Antibody Fv designs against an actinomycete STAS domain-containing protein

Target sequence: MSFAVTALPAIAGHRWVCVEGTVDASTAGDVRSVLDGALRPPTRRLTIDLSRARVTDPAGRRCLADMTARAEALGIETSVVDPGRSLPGHAVATPPEPAAASAELALA

Starting Fv, with heavy chain (HC) and light chain (LC) each numbered sequentially: VH: QVQLQQSGPELVRPGVSVKISCKGSGHTFDDEVVHWVRQSHVKSLEWIGVIDTEFDITNYNQRFKGKATMTVDKSSSTAYLELARLTSEDSAIYYCSRKPTKYGDREQYWGQGTTLTVSS VL: DIMLTQSPLSLPVSLGDQASISCRSSQGLLSSNGNEFLEWYLQKPGQSPKLLIYKASNRASGVPDRFSGSGSGTDFILKISRVEAEDLGVYYCFQTYGYQSTFGGGTKLEIK

Folding the sequences together gives this model.
Amino acid sequence: MSFAVTALPAIAGHRWVCVEGTVDASTAGDVRSVLDGALRPPTRRLTIDLSRARVTDPAGRRCLADMTARAEALGIETSVVDPGRSLPGHAVATPPEPAAASAELALA
Amino acid sequence: QVQLQQSGPELVRPGVSVKISCKGSGHTFDDEVVHWVRQSHVKSLEWIGVIDTEFDITNYNQRFKGKATMTVDKSSSTAYLELARLTSEDSAIYYCSRKPTKYGDREQYWGQGTTLTVSS
Amino acid sequence: DIMLTQSPLSLPVSLGDQASISCRSSQGLLSSNGNEFLEWYLQKPGQSPKLLIYKASNRASGVPDRFSGSGSGTDFILKISRVEAEDLGVYYCFQTYGYQSTFGGGTKLEIK
């Protein structure tokens, strides 16, 4: 089995979502479904762990970007654990963000 | 262009409840959140809370828990703010705002405001 | 709650002046992803608020380039390089970093 996504129970309002395998057009729906559930109370902070995941196409990148934006829009602080740099920052089909400034701050 | 139409002004007595509506036109409630904000002459802008249009996910300002209830009716593209046990301190203009949740999309739309006057 | 303190409370200007408005947060607004969760709004008399700047420094769609936002951590500034009559009104900062979002108290930009 090359793909799994799991939401852990919230601890002190912090929920961890672990993604394993390839995030692409065929798996993005499963990721969205788990993240939709993970945004419910008592979640106040969300960590998306991509340490065992690979994001290989624009649909996968857009899915993760959209869900991060949704969490932020609900006031849920998000962070992404991405040691392999599988998620390069911006969805291909989305208008540009000021990525250069954000990337500089992230390296600090 | 998206337009938000709020329900008309309300003049009510203390102790009652009121329900303010915020109806979108031109597209469905998809991938958005609705913020509720109020403004009085005593206090500036106050954030009441945010509700997700796709799910029943809410985040209330602690000061408005028990006072405010936010709901959404997807079939009519309408968000609601119900305010309970009104006092003169609740007299304000109430605004709804729709904000997209898609990455990179920053178009915000605001309703025209609903004036609530709580008077004995 | 994260407190936002704006200064000045009132800023009299002449048309064509540069204007600067400050917003100080009681705690940092920088996320682990490198985003500053601070927004600027303008409310003209009799109108709803309108987004000018998001994530501290990004102009919203349709906002003229005479508006710029800067700052990081706890100290943020909105600058207007050449004030026009349409810029008059009350400016608010708004943070979305904490679970509980909050507004600053407002800064009125008005003619001398």

All structures and effects on binding here are computational predictions, not measurements.

In round 1, HC Y103S + LC N33S is predicted to leave binding about the same, so the starting design remains the running best. HC S103 still touches target A65 but loses the backbone hydrogen bond to D66. LC S32 takes over from N33 in bonding to the target T78 backbone, which may compensate.

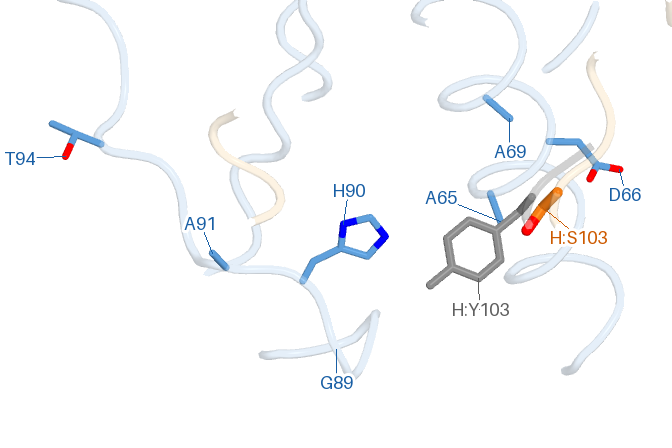
HC Y103S near target A65 and D66, with the old side chain gray, the new one orange and target residues blue. In every panel, a dashed line is a polar contact in that particular model; the description keeps to bonds found in a majority of the models.

Round 2, HC D52S + LC N58T + LC G98P, is predicted to diminish binding sharply, and yields no reliable complex. HC D52 in CDR-H2 forms a salt bridge with target R70 that serine cannot replace. That is a plausible cause, though proline could also distort CDR-L3 beside target G75. LC N58 has no stable contact to lose.

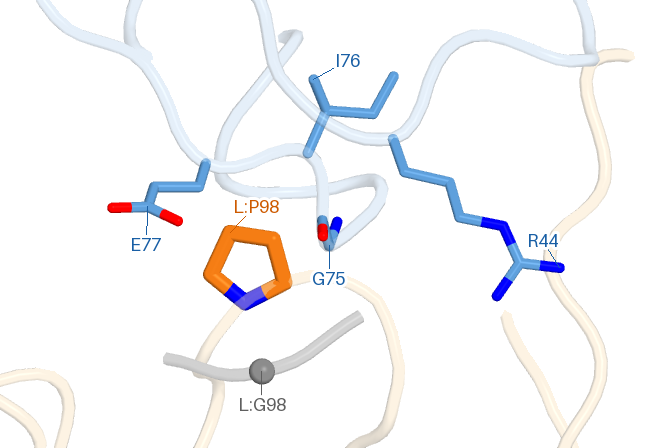
LC G98P, overlaid on the earlier pose, with target R44, G75, I76 and E77.

In round 3, HC I57V + LC L30R + LC Y99F is predicted to diminish binding greatly, with no dependable pose. In the running best, HC I57 rests on target L39, R40 and L74, LC Y99 lies against target R44, and LC L30 makes no lasting contact. These contacts do not single out a cause.

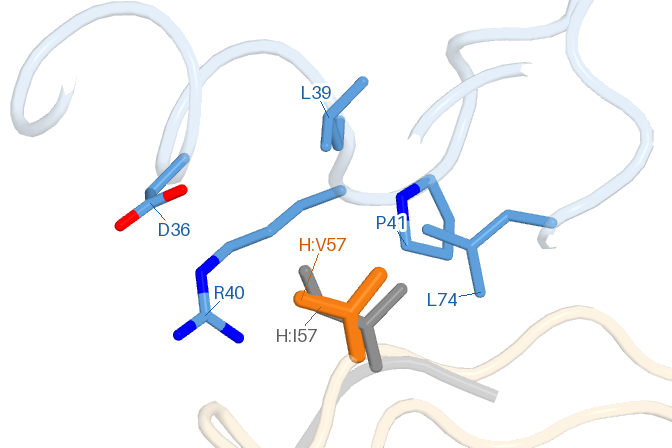
HC I57V with target L39, R40 and L74.

Round 4, HC I57V + HC T101I + LC N35H, is predicted to boost binding and becomes the running best. HC I101 in CDR-H3 gives up threonine's hydrogen bond to target R70 and packs against both A69 and R70, suggesting that this stretch of helix suits a nonpolar partner. LC H35 makes no steady contact here. HC V57 keeps isoleucine's contacts, so the previous round's drop probably involves the LC edits.

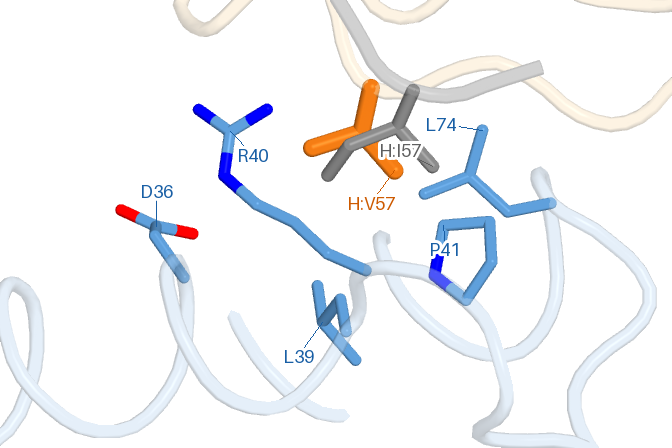
HC I57V beside target D36, L39, R40, P41 and L74.

For round 5, HC F55L + HC I101V + HC Y103T, little change in binding is predicted, and the edits are dropped. HC L55 lies against target D36 and R70, without the backbone bond F55 makes to R40. HC V101 still covers target A69 and R70, and neither residue at HC 103 holds a contact. Smaller side chains appear tolerated in this combination.

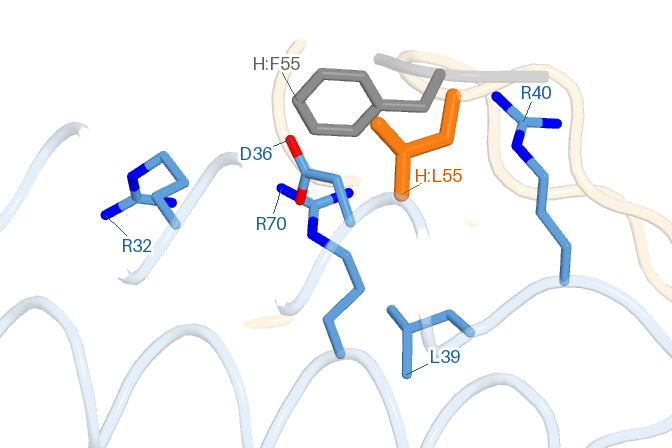
HC F55L with target D36, R40 and R70.

Round 6 brings HC F55L + HC V57I, which is predicted to boost binding and is carried forward. HC L55 stays against target D36, while the restored I57 meets the same L39, R40 and L74 as valine, perhaps filling the space better. LC Y97 also gains a hydrogen bond to target E77. Neither edit can take sole credit.

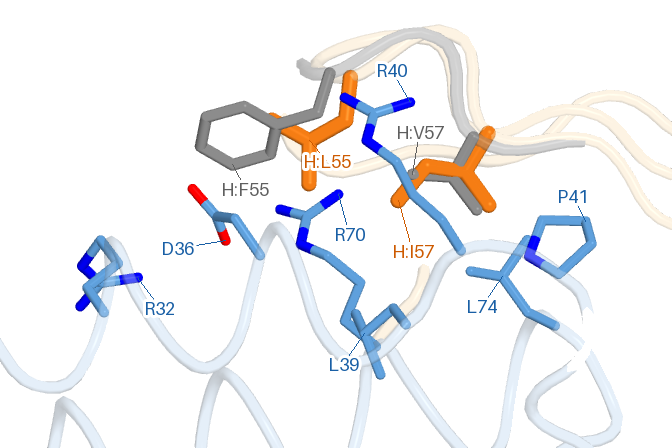
HC V57I and HC F55L with target D36, L39, R40, R70 and L74.

With HC L55F + HC I101T + HC D105I in round 7, predicted binding diminishes steeply. HC T101 regains its hydrogen bond to target R70 but gives up packing on A69 and A73, and the LC loses contacts with target E72, I76 and E77. HC F55 still meets target D36, and HC 105 stays out of contact. The result fits a preference for nonpolar packing at HC 101, without isolating it.

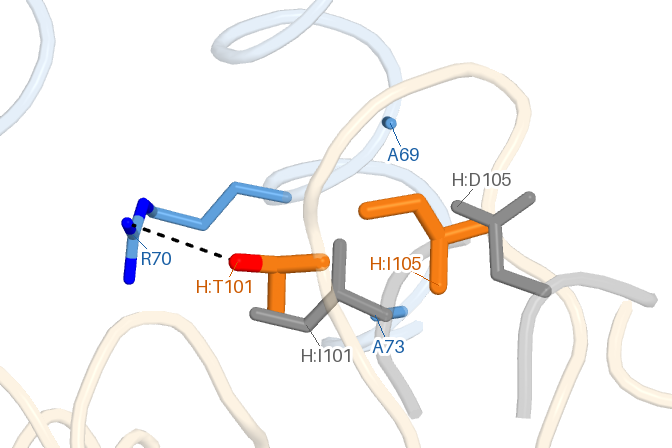
HC I101T and HC D105I with target A69, R70 and A73.

Round 8, HC D52A + LC T96E, is predicted to diminish binding severely, leaving no credible pose. Alanine removes the salt bridge to target R70. Glutamate at LC 96, where threonine only grazes target E72 and G75, may also be repelled by E72.

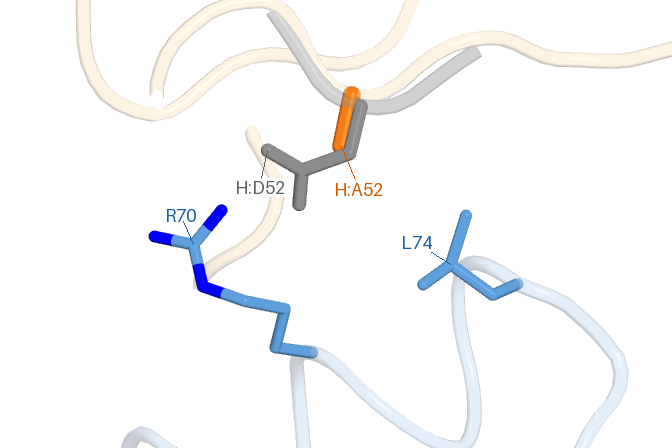
HC D52A, overlaid on the earlier pose, with target R70 and L74.

In round 9, HC D31E + LC N33R + LC Y99R is predicted to diminish binding markedly. LC R33 turns a hydrogen bond with target E72 into a salt bridge, but the pose shifts. The longer HC E31 loses aspartate's salt bridge to target R70, and LC R99 bonds to the target T43 backbone while leaving I76 and staying against the like-charged R44. The new charge pair apparently cannot offset these changes.

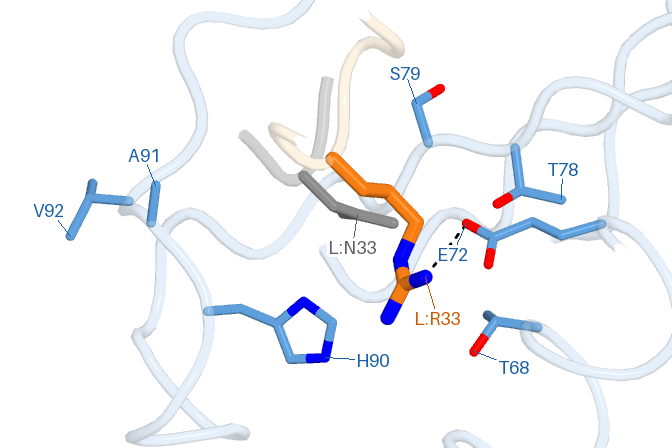
LC N33R with target E72, T78 and H90.

Round 10, HC D52V + HC I101W, is predicted to diminish binding heavily, and the complex cannot be placed reliably. Valine cannot pair with the charge of target R70, and tryptophan may be too bulky where isoleucine fits against target A69, R70 and A73.

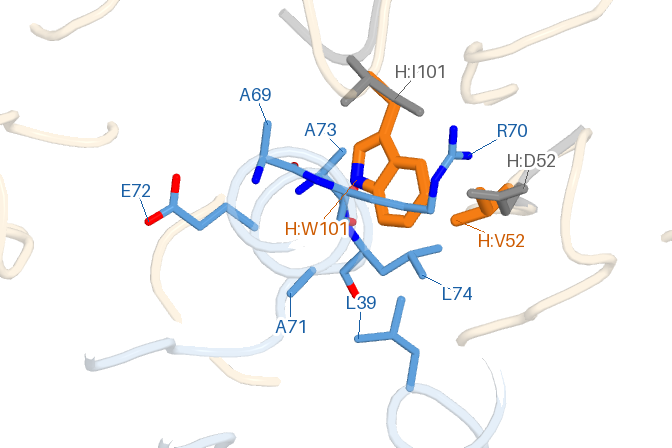
HC I101W and HC D52V, overlaid on the earlier pose, with target A69, R70, A73 and L74.

In round 11, HC V50D + LC N33E is predicted to diminish binding drastically, again without a trustworthy pose. Both edits put an acid in an unpromising place: HC V50 packs against the hydrophobic target L74, and LC N33 hydrogen bonds to the acidic target E72. Either mismatch could be responsible.

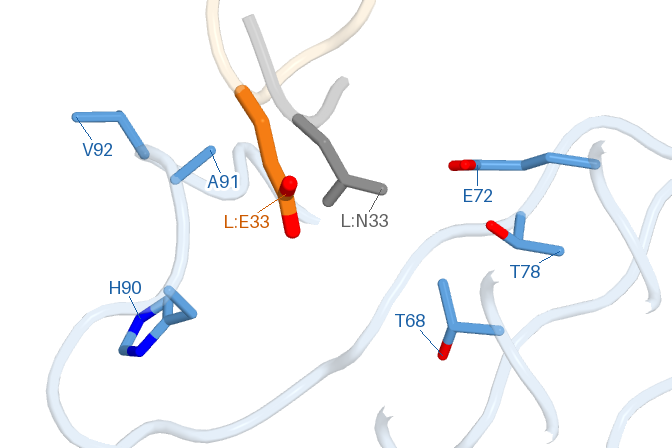
LC N33E, overlaid on the earlier pose, with target E72, T78 and H90.

Round 12, HC H35I + LC T96Y + LC Y97N, is predicted to diminish binding. LC N97 loses tyrosine's hydrogen bond to target E77, probably for lack of reach, and LC Y96 adds bulk without closer contact. HC I35 no longer brushes target A73, and packing elsewhere on target A73 and I76 is lost too.

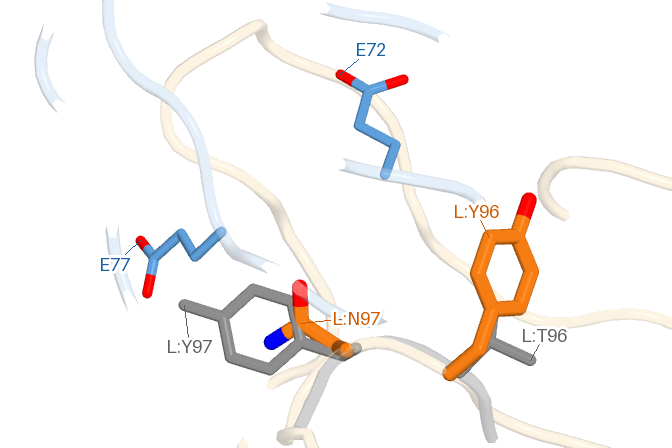
LC T96Y and LC Y97N with target E72 and E77.

HC I57A + LC S32M, in round 13, is also predicted to diminish binding. HC A57 scarcely reaches target L39, R40 and L74. LC M32 leans on target S79 but lacks serine's hydrogen bonds to that residue and the T78 backbone. This strand seems to suit a small polar partner, though the lost HC packing may matter as much.

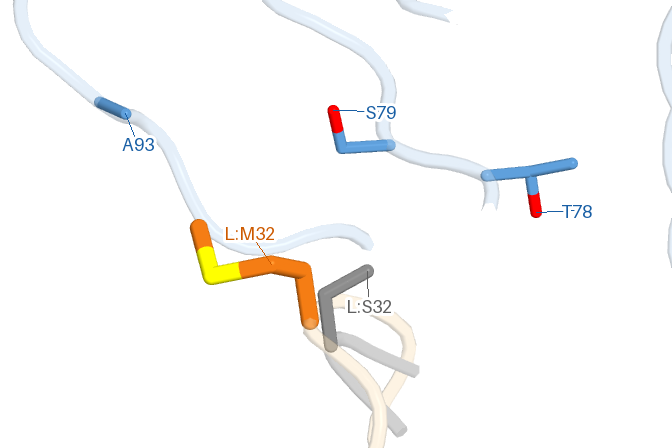
LC S32M with target T78, S79 and A93.

In round 14, LC F37L + LC T96S + LC S101M is predicted to boost binding, giving a new running best. LC M101 in CDR-L3 reaches target L74, which serine does not, plausibly burying more hydrophobic surface. LC L37 still packs against target E72, and S96 remains peripheral. CDR-L1 gains hydrogen bonds from S31, S32 and N33 to target E72, T78 and H90 respectively, perhaps because the smaller side chains let it settle closer.

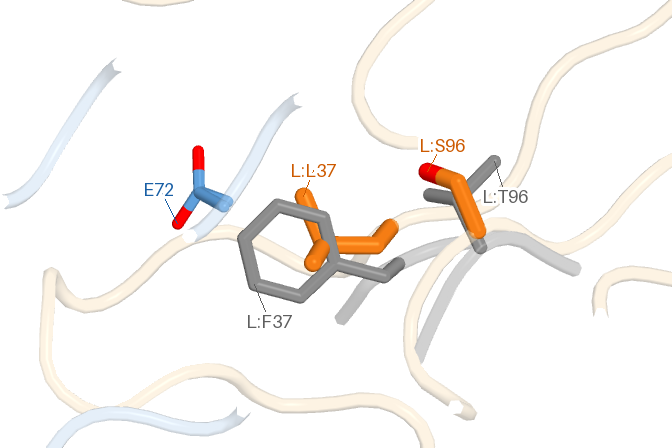
LC F37L and LC T96S with target E72.

Round 15, HC L55I + HC N59S + LC S96E, is predicted to diminish binding sharply, with no convincing pose. Isoleucine's branching may disturb the fit of HC L55 against target D36 and R70, and serine may be too short for the HC N59 bond to the target L74 backbone. LC E96 again puts an acid near target E72.

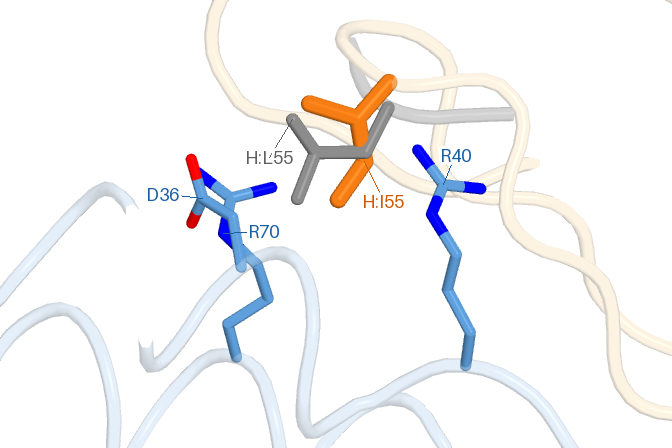
HC L55I, overlaid on the earlier pose, with target D36, R40 and R70.

The best design overall comes from round 14 and is predicted to bind far better than the start. Its net edits are HC F55L + HC T101I + LC N35H + LC F37L + LC T96S + LC S101M.

Final sequence: VH: QVQLQQSGPELVRPGVSVKISCKGSGHTFDDEVVHWVRQSHVKSLEWIGVIDTELDITNYNQRFKGKATMTVDKSSSTAYLELARLTSEDSAIYYCSRKPIKYGDREQYWGQGTTLTVSS VL: DIMLTQSPLSLPVSLGDQASISCRSSQGLLSSNGHELLEWYLQKPGQSPKLLIYKASNRASGVPDRFSGSGSGTDFILKISRVEAEDLGVYYCFQSYGYQMTFGGGTKLEIK

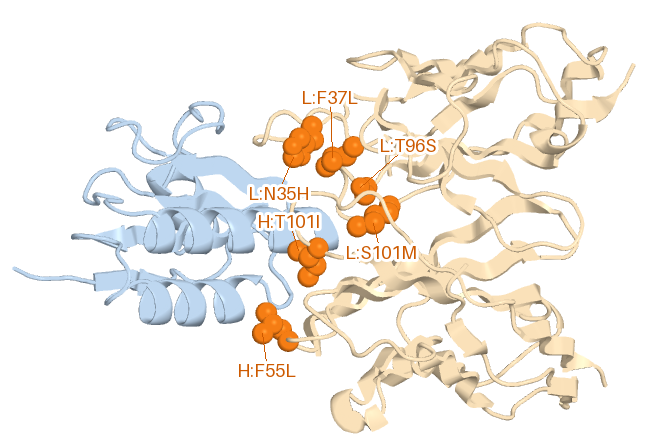
The final complex, with the target pale blue, the binder pale orange and side chains that differ from the start as orange spheres.

The predictions favor acids around target R70, supplied by HC D31, D52 and E54, and medium-sized nonpolar side chains beside them: HC L55 at target D36, HC I101 along A69 and A73, and HC V50, HC I57 and LC M101 around L74, whose backbone bonds to HC N59. For the LC they favor neutral hydrogen-bonding residues, with S31, N33 and H35 at target E72, S32 at T78 and Y97 at E77, along with Y99 against R44 and I76.

They disfavor replacing HC D52, placing acids near target E72 or L74, trimming HC 57 to alanine, and putting tryptophan at HC 101 or arginine at LC 33 or 99. Every round combines edits, so each of these preferences is an inference.